Nanobody mutants against a Bacteroidota GIY-YIG nuclease superfamily protein

The target is a GIY-YIG nuclease superfamily protein from Bacteroidota: MFTVYILYSHKFNQIYIGYTSDLPNRFLSHNELATKGHTIKYRPWVIAYTEEYQSKTEAIKRENYLKSTQGRKFARDIIQEKFDSPDG

The starting nanobody, numbered sequentially along its chain, is: QVQLQESGGGLVQPGGSLRLSCAASGFTFSDYYMYWVRQAPEKGLEWVSTIFRKGGTKYYKDSVKGRFTVSRDNAKNTLYLQMNSLKPEDAAQYYCATDLIESGRLNTYRGQGTQVTVSS

Predicted structure:
Amino acid sequence: MFTVYILYSHKFNQIYIGYTSDLPNRFLSHNELATKGHTIKYRPWVIAYTEEYQSKTEAIKRENYLKSTQGRKFARDIIQEKFDSPDG
Amino acid sequence: QVQLQESGGGLVQPGGSLRLSCAASGFTFSDYYMYWVRQAPEKGLEWVSTIFRKGGTKYYKDSVKGRFTVSRDNAKNTLYLQMNSLKPEDAAQYYCATDLIESGRLNTYRGQGTQVTVSS
Repeated sequence: MFTVYILYSHKFNQIYIGYTSDLPNRFLSHNELATKGHTIKYRPWVIAYTEEYQSKTEAIKRENYLKSTQGRKFARDIIQEKFDSPDG
Repeated sequence: QVQLQESGGGLVQPGGSLRLSCAASGFTFSDYYMYWVRQAPEKGLEWVSTIFRKGGTKYYKDSVKGRFTVSRDNAKNTLYLQMNSLKPEDAAQYYCATDLIESGRLNTYRGQGTQVTVSS
């Protein structure tokens, strides 16, 4: 089981898109435990959106779509609807 | 059932202080980050502060840093926001929130809110 996820940083108005087979541990790494990587600069993160897939190939395909121009618009729309905060 | 209930709002003068509480039930509180958001009339939700599971790591919106302190008591399943040096722009309905993963699905929970009014 693979999870495609969107993280949102209210403090920096940043989006992160990834996939994992273990979302709780991966999110903890992004938000608390990792000492290297892009996401530590924009802490704190919240989980804005998730989708589940049985295959890694399907999860990667969806992740790639979400990283496209069209997919990032989808991600921003979800974040705006969920939080209703243009500044956040 | 997950429940979040905010309390401690009220009317204060500019420069005054309030301590908000958020009582949590229906989930393992100590496993989840918590955050505060607020909403002024005719405005969108604005993020205020986030606190991580163990309570040692905290983040603040720049405009409240140094005036607000977020904390949690995991033994009491309670989240707090100490608000000092309150300004008129802090007047809003304040909500605590969290994001749970339940059976692989993301569920966001937010309480009913508590009103903070700042006036001379």

Every structure and effect described here is a prediction, and none comes from a binding experiment.

The first mutant, Y33W/R53P, is compared with the starting design, the initial incumbent. The binder's Y33, in CDR1, rests against target F27 and V46 and hydrogen bonds to the backbone of target I47. Its R53, in CDR2, touches target L28 and forms a salt bridge with target E32. Computed binding goes down sharply. The mutant has no reliable placement on the target, so the cause is uncertain, but the swaps remove both a hydroxyl and a charge used at the interface, and proline may also strain the loop.

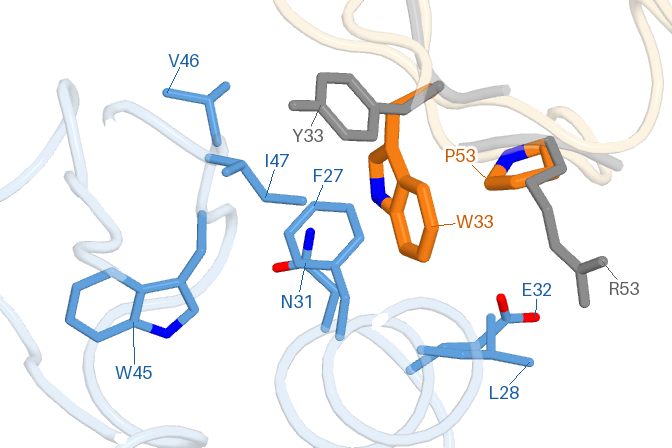
Y33W/R53P is shown with old side chains in gray, new ones in orange, and target residues including F27, L28, E32, V46 and I47 in blue. Dashes in these pictures mark polar contacts in a single prediction; only those that persist from model to model count as bonds in the text.

T108S changes a CDR3 threonine that leans against target K82 and hydrogen bonds to it. The swap is predicted to boost binding, and this mutant becomes the incumbent. Serine keeps the hydrogen bond without the packing, while binder R53 settles against target E32. The hydroxyl seems to be the useful part, and losing the methyl may ease the fit.

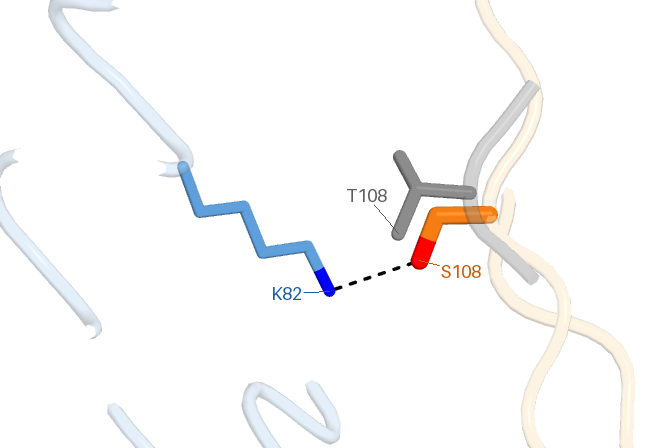
T108S is shown beside target K82.

S108N puts an amide in place of that serine's hydroxyl, again facing target K82. The mutant is predicted to bind more weakly, so S108 stays. Asparagine both hydrogen bonds to K82 and presses against it, as threonine did. All three residues make the bond, which suggests that serine's advantage is its small size.

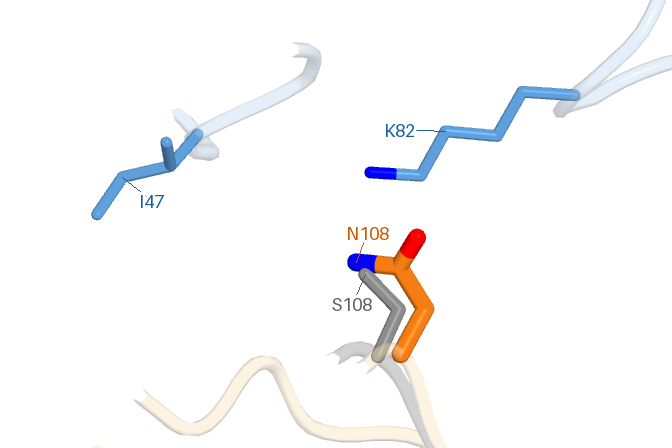
S108N is shown with target I47 and K82.

S103G/L106V alters CDR3, where S103 has no lasting contact with the target and L106 lies along target I47, Y49 and T50. Computed binding goes up, and both swaps enter the incumbent. V106 keeps those neighbours and adds a backbone hydrogen bond to target T50, while the backbone of binder G104 gains one to target T3. A shorter side chain and a flexible glycine may let the loop approach these strands more closely, though neither swap can be credited alone.

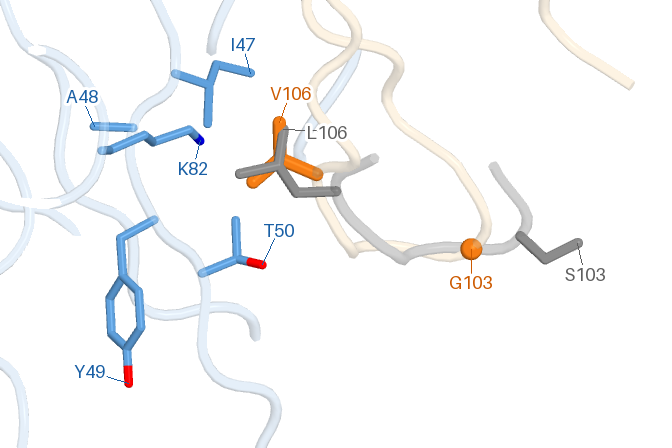
S103G/L106V is shown with target I47, A48, Y49, T50 and K82.

Y59I/D99L replaces a CDR2 tyrosine lying against target R43 and P44, and a CDR3 aspartate that only grazes target V46, I47 and K82. The result is a large predicted loss. No dependable bound arrangement emerges. Isoleucine may be a poor substitute for a flat ring against arginine and proline, or position 99 may need a polar group.

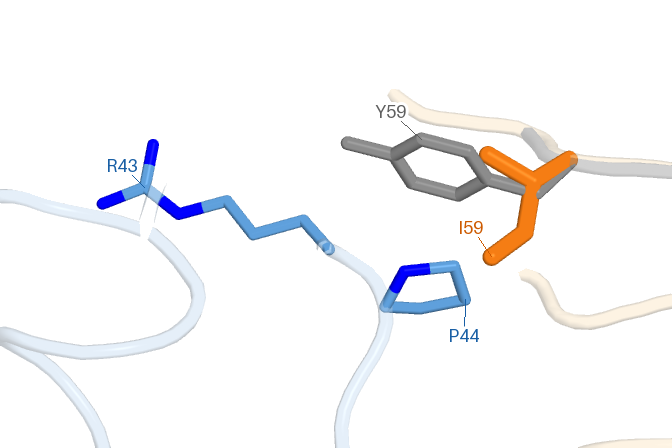
Y59I is shown near target R43 and P44, with the mutant laid onto the incumbent's pose.

G104L adds a side chain to the CDR3 glycine whose backbone bonds to target T3. This is predicted to diminish binding greatly, and glycine is retained. Leucine reaches target M1 and E52, but the T3 bond disappears, as does a backbone hydrogen bond between framework L45 and target F83. The added bulk probably disturbs how the loop sits, at a cost the new contacts do not repay.

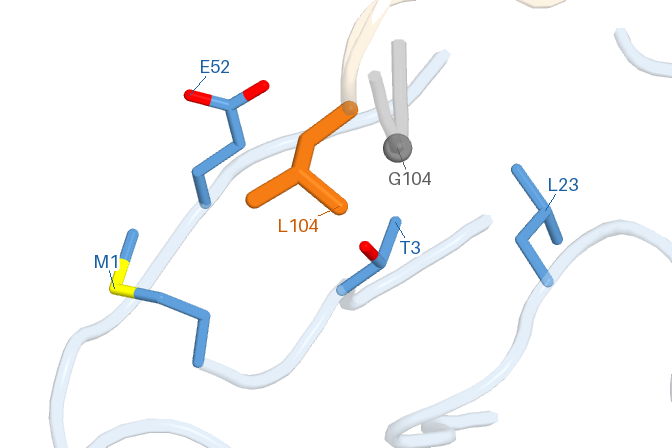
G104L is shown among target M1, T3, L23 and E52.

I101L moves the branch point of a CDR3 side chain nestled in the hydrophobic patch of target L23, P24, F27 and I47. Computed binding is essentially unchanged, and the incumbent stands. Leucine keeps L23, P24 and I47 but leaves F27, and the backbone bonds from binder L45 to target F83 and binder G104 to target T3 are lost. The contacts do not explain why this costs so little.

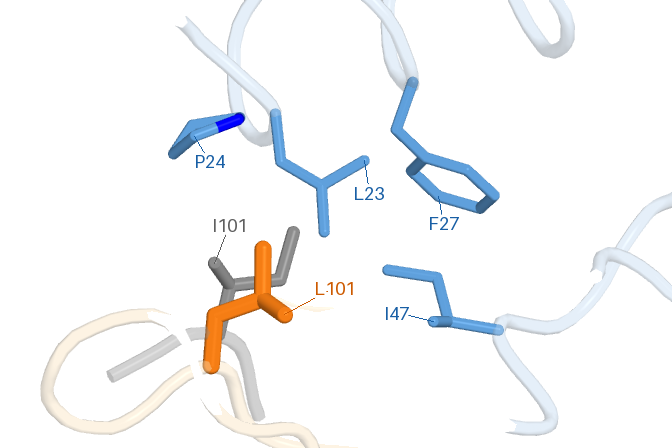
I101L is shown with target L23, P24, F27 and I47.

G104A/V106S changes the glycine bonded to target T3, along with the valine that touches target I47, Y49 and T50 and bonds to T50 through its backbone. The mutant is predicted to bind about as tightly as the incumbent, and neither swap is kept. Both backbone bonds survive, A104 meets target E52, and S106 packs only against I47. Backbone bonding may matter more here than broad side-chain coverage, although the swaps could also offset each other.

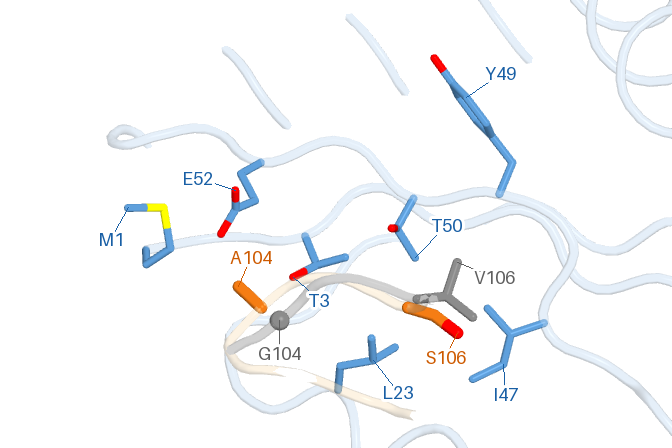
G104A/V106S is shown with target residues including T3, I47, Y49, T50 and E52.

F52L/D99Q replaces the CDR2 phenylalanine covering target N31, E32 and P44, and the aspartate that skims target V46, I47 and K82. The pair brings a predicted gain and is carried forward in the new incumbent. L52 touches only E32, while Q99 lies against I47 and hydrogen bonds to its backbone. Binder Y33 gives up its own bond to that backbone and its contact with V46, and instead meets target L28 and N31 and hydrogen bonds to E32. Framework L45 loses its packing against target F83. Glutamine is longer than aspartate and can donate a hydrogen bond, so it plausibly takes over at the strand while the smaller L52 leaves room for Y33 near N31. The separate contributions are unknown.

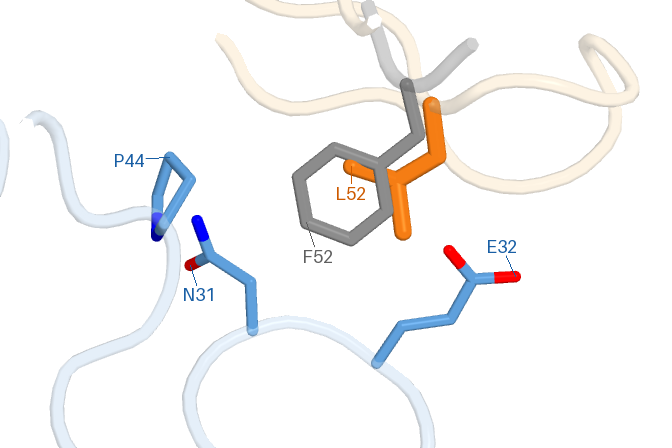
F52L is shown beside target N31, E32 and P44.

Y35F/V106L removes the hydroxyl from a CDR1 tyrosine touching target V46 and lengthens the CDR3 valine, which now rests on target I47 alone. Computed binding goes down steeply, so the incumbent remains. F35 still meets V46 and L106 still meets I47, leaving the loss unexplained by the contacts. A preference for valine over leucine would agree with S103G/L106V, but the missing hydroxyl could matter too.

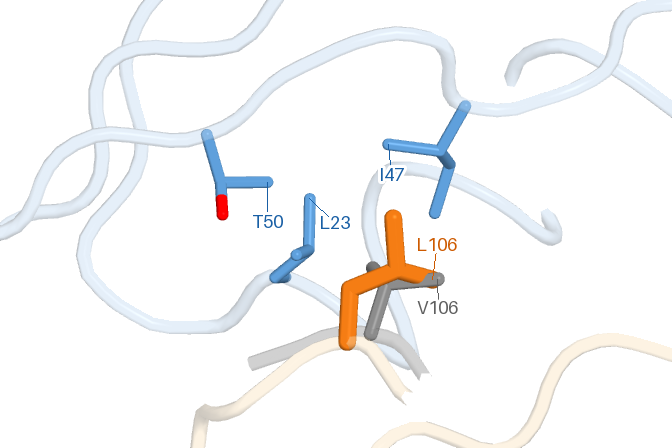
V106L is shown with target L23, I47 and T50.

Q99I/I101L changes the glutamine bonded to the backbone of target I47 and the isoleucine seated among target L23, P24, F27 and I47. This mutant is predicted to bind far more weakly, and it cannot be placed on the target with any certainty. An isoleucine side chain at 99 cannot supply the hydrogen bond, which is one likely cost, though I101L may contribute as well.

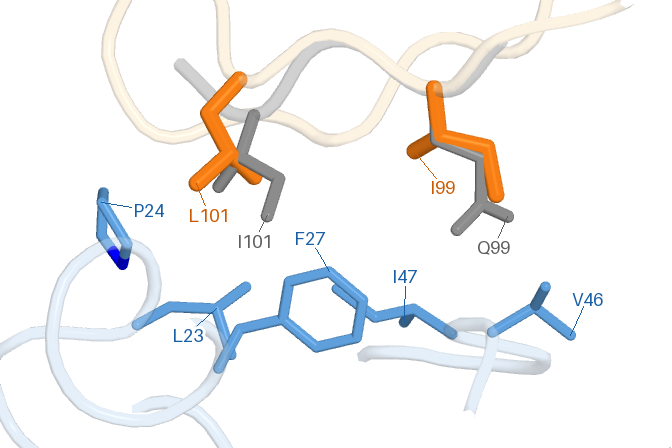
Q99I/I101L is overlaid on the incumbent's pose, with target L23, P24, F27, V46 and I47.

In Y33L/G104N, the outgoing tyrosine spans target F27, L28, N31 and E32 and hydrogen bonds to E32, while the glycine now only brushes target T3, L23, T50 and E52. A large predicted loss follows, with no trustworthy model of the complex. Leucine lacks both the ring and the hydroxyl, and asparagine may crowd the loop as leucine seemed to at 104. Either could be responsible.

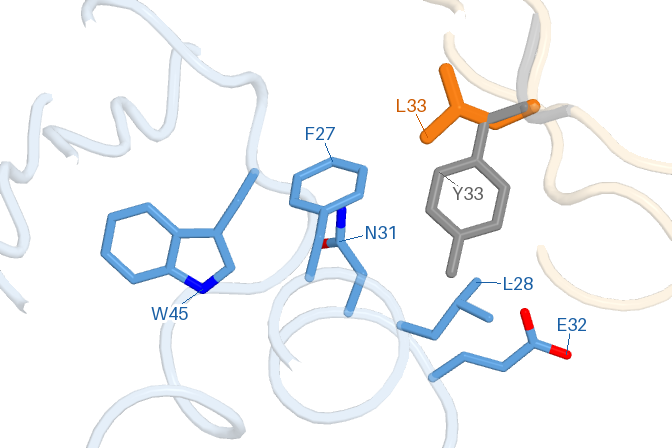
Y33L is overlaid on the incumbent's pose, near target F27, L28, N31, E32 and W45.

Y35V/Y59L trades two binder tyrosines for aliphatic residues, one against target V46 and the other against target R43 and P44. The swaps are predicted to diminish binding severely. The mutant finds no convincing position on the target, perhaps because the smaller side chains cannot cover this stretch as the rings do. That fits Y59I/D99L, although neither mutant isolates position 59.

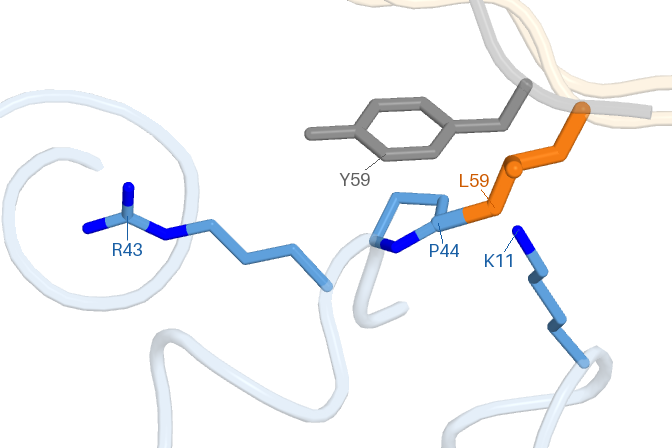
Y59L is shown with target K11, R43 and P44.

Y33N/R53S puts small polar residues in place of the tyrosine across target F27, L28, N31 and E32, and the arginine that touches L28 and pairs with E32. Computed binding goes down, and the incumbent holds. N33 makes only glancing contact with F27, N31 and E32, and S53 hardly reaches E32. Binder Q99 picks up target V46, but this apparently cannot make up for the lost packing, hydrogen bond and salt bridge.

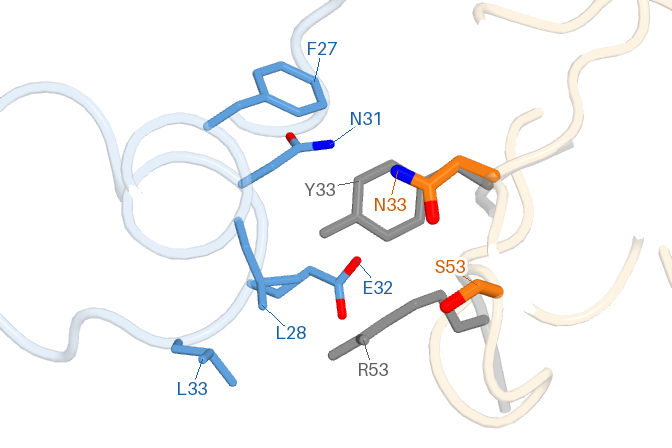
Y33N/R53S is shown with target F27, L28, N31, E32 and L33.

Y33W/R53L puts more hydrophobic residues at the same positions, where tyrosine and arginine share target L28 and E32. Here the predicted loss is large. W33 rests only on target F27, and L53 scarcely meets E32. The acidic side chain loses both of these polar partners, and a bigger ring seems to be no substitute.

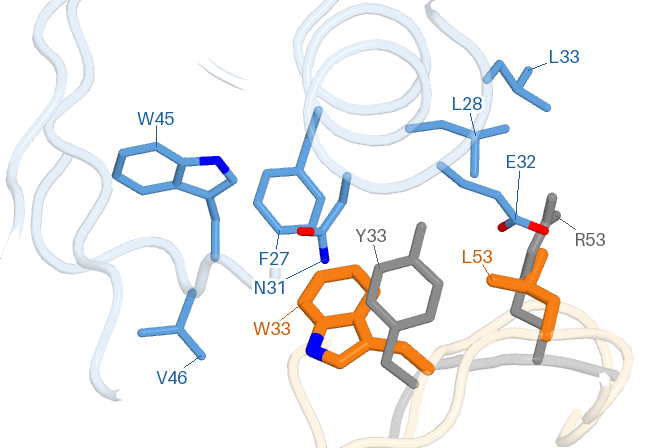
Y33W/R53L is shown with target residues including F27, L28, N31 and E32.

I101L is tried alone again, now in the incumbent carrying F52L/D99Q, where the isoleucine still contacts target L23, P24, F27 and I47. The mutant is predicted to bind much more weakly, and I101 is kept. Leucine holds P24, F27 and I47 but loses L23, and the binder shifts on the target. Since the same swap was neutral earlier, the rearrangement around Q99 and Y33 may leave less freedom to accommodate a different shape.

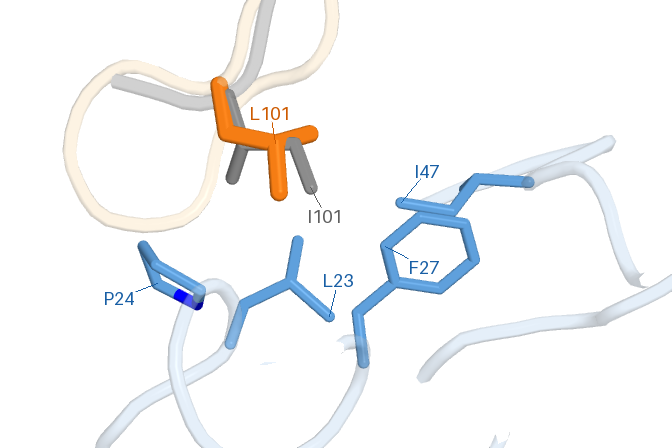
I101L is shown amid target L23, P24, F27 and I47.

The best design overall is F52L/D99Q/S103G/L106V/T108S, which has a confidently modelled interface and is predicted to bind far more tightly than the start.

Its sequence is: QVQLQESGGGLVQPGGSLRLSCAASGFTFSDYYMYWVRQAPEKGLEWVSTILRKGGTKYYKDSVKGRFTVSRDNAKNTLYLQMNSLKPEDAAQYYCATQLIEGGRVNSYRGQGTQVTVSS

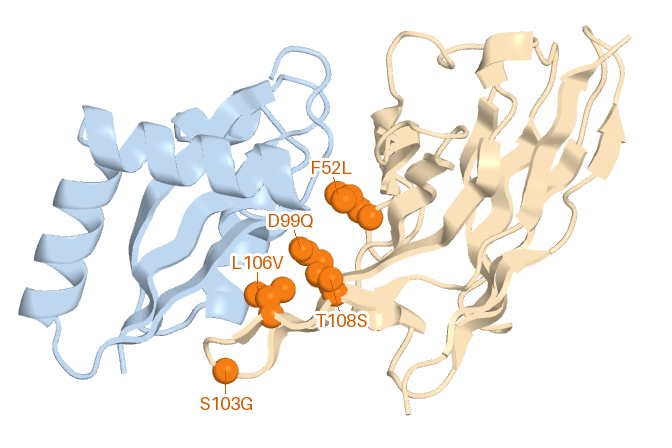
The whole final complex is shown with the target in pale blue, the binder in pale orange, and side chains that differ from the start as orange spheres.

The predictions favor a binder that covers the target's helical face and the strand around I47 with closely fitting side chains and well-placed polar groups. At target F27 to E32, they favor tyrosine at binder position 33 and arginine at 53, which together supply packing, a hydrogen bond and a salt bridge, with leucine at 52 alongside. At target I47, they favor glutamine at 99 to reach the backbone, and isoleucine at 101 to fill the patch shared with L23, P24 and F27.

The favored design also keeps binder Y35 on target V46 and binder Y59 on target R43 and P44. Further along CDR3, small residues do well, with glycine at 103 and 104, valine at 106 and serine at 108. Other contacts are present but untested by swaps: binder W47 meets target H10 and K11, the binder's Y60 backbone and D62 engage target K11, binder T50 touches target P44, and binder R105 forms a salt bridge with target E52.

The predictions argue against removing the polar partners of target E32, replacing the interface tyrosines, putting a hydrophobic residue at 99, or adding much bulk at 104, 106 or 108. Many of these preferences rest on paired swaps, and only those at 101, 104 and 108 are tested singly. Even a conservative swap such as I101L is worth rechecking once its neighbours change.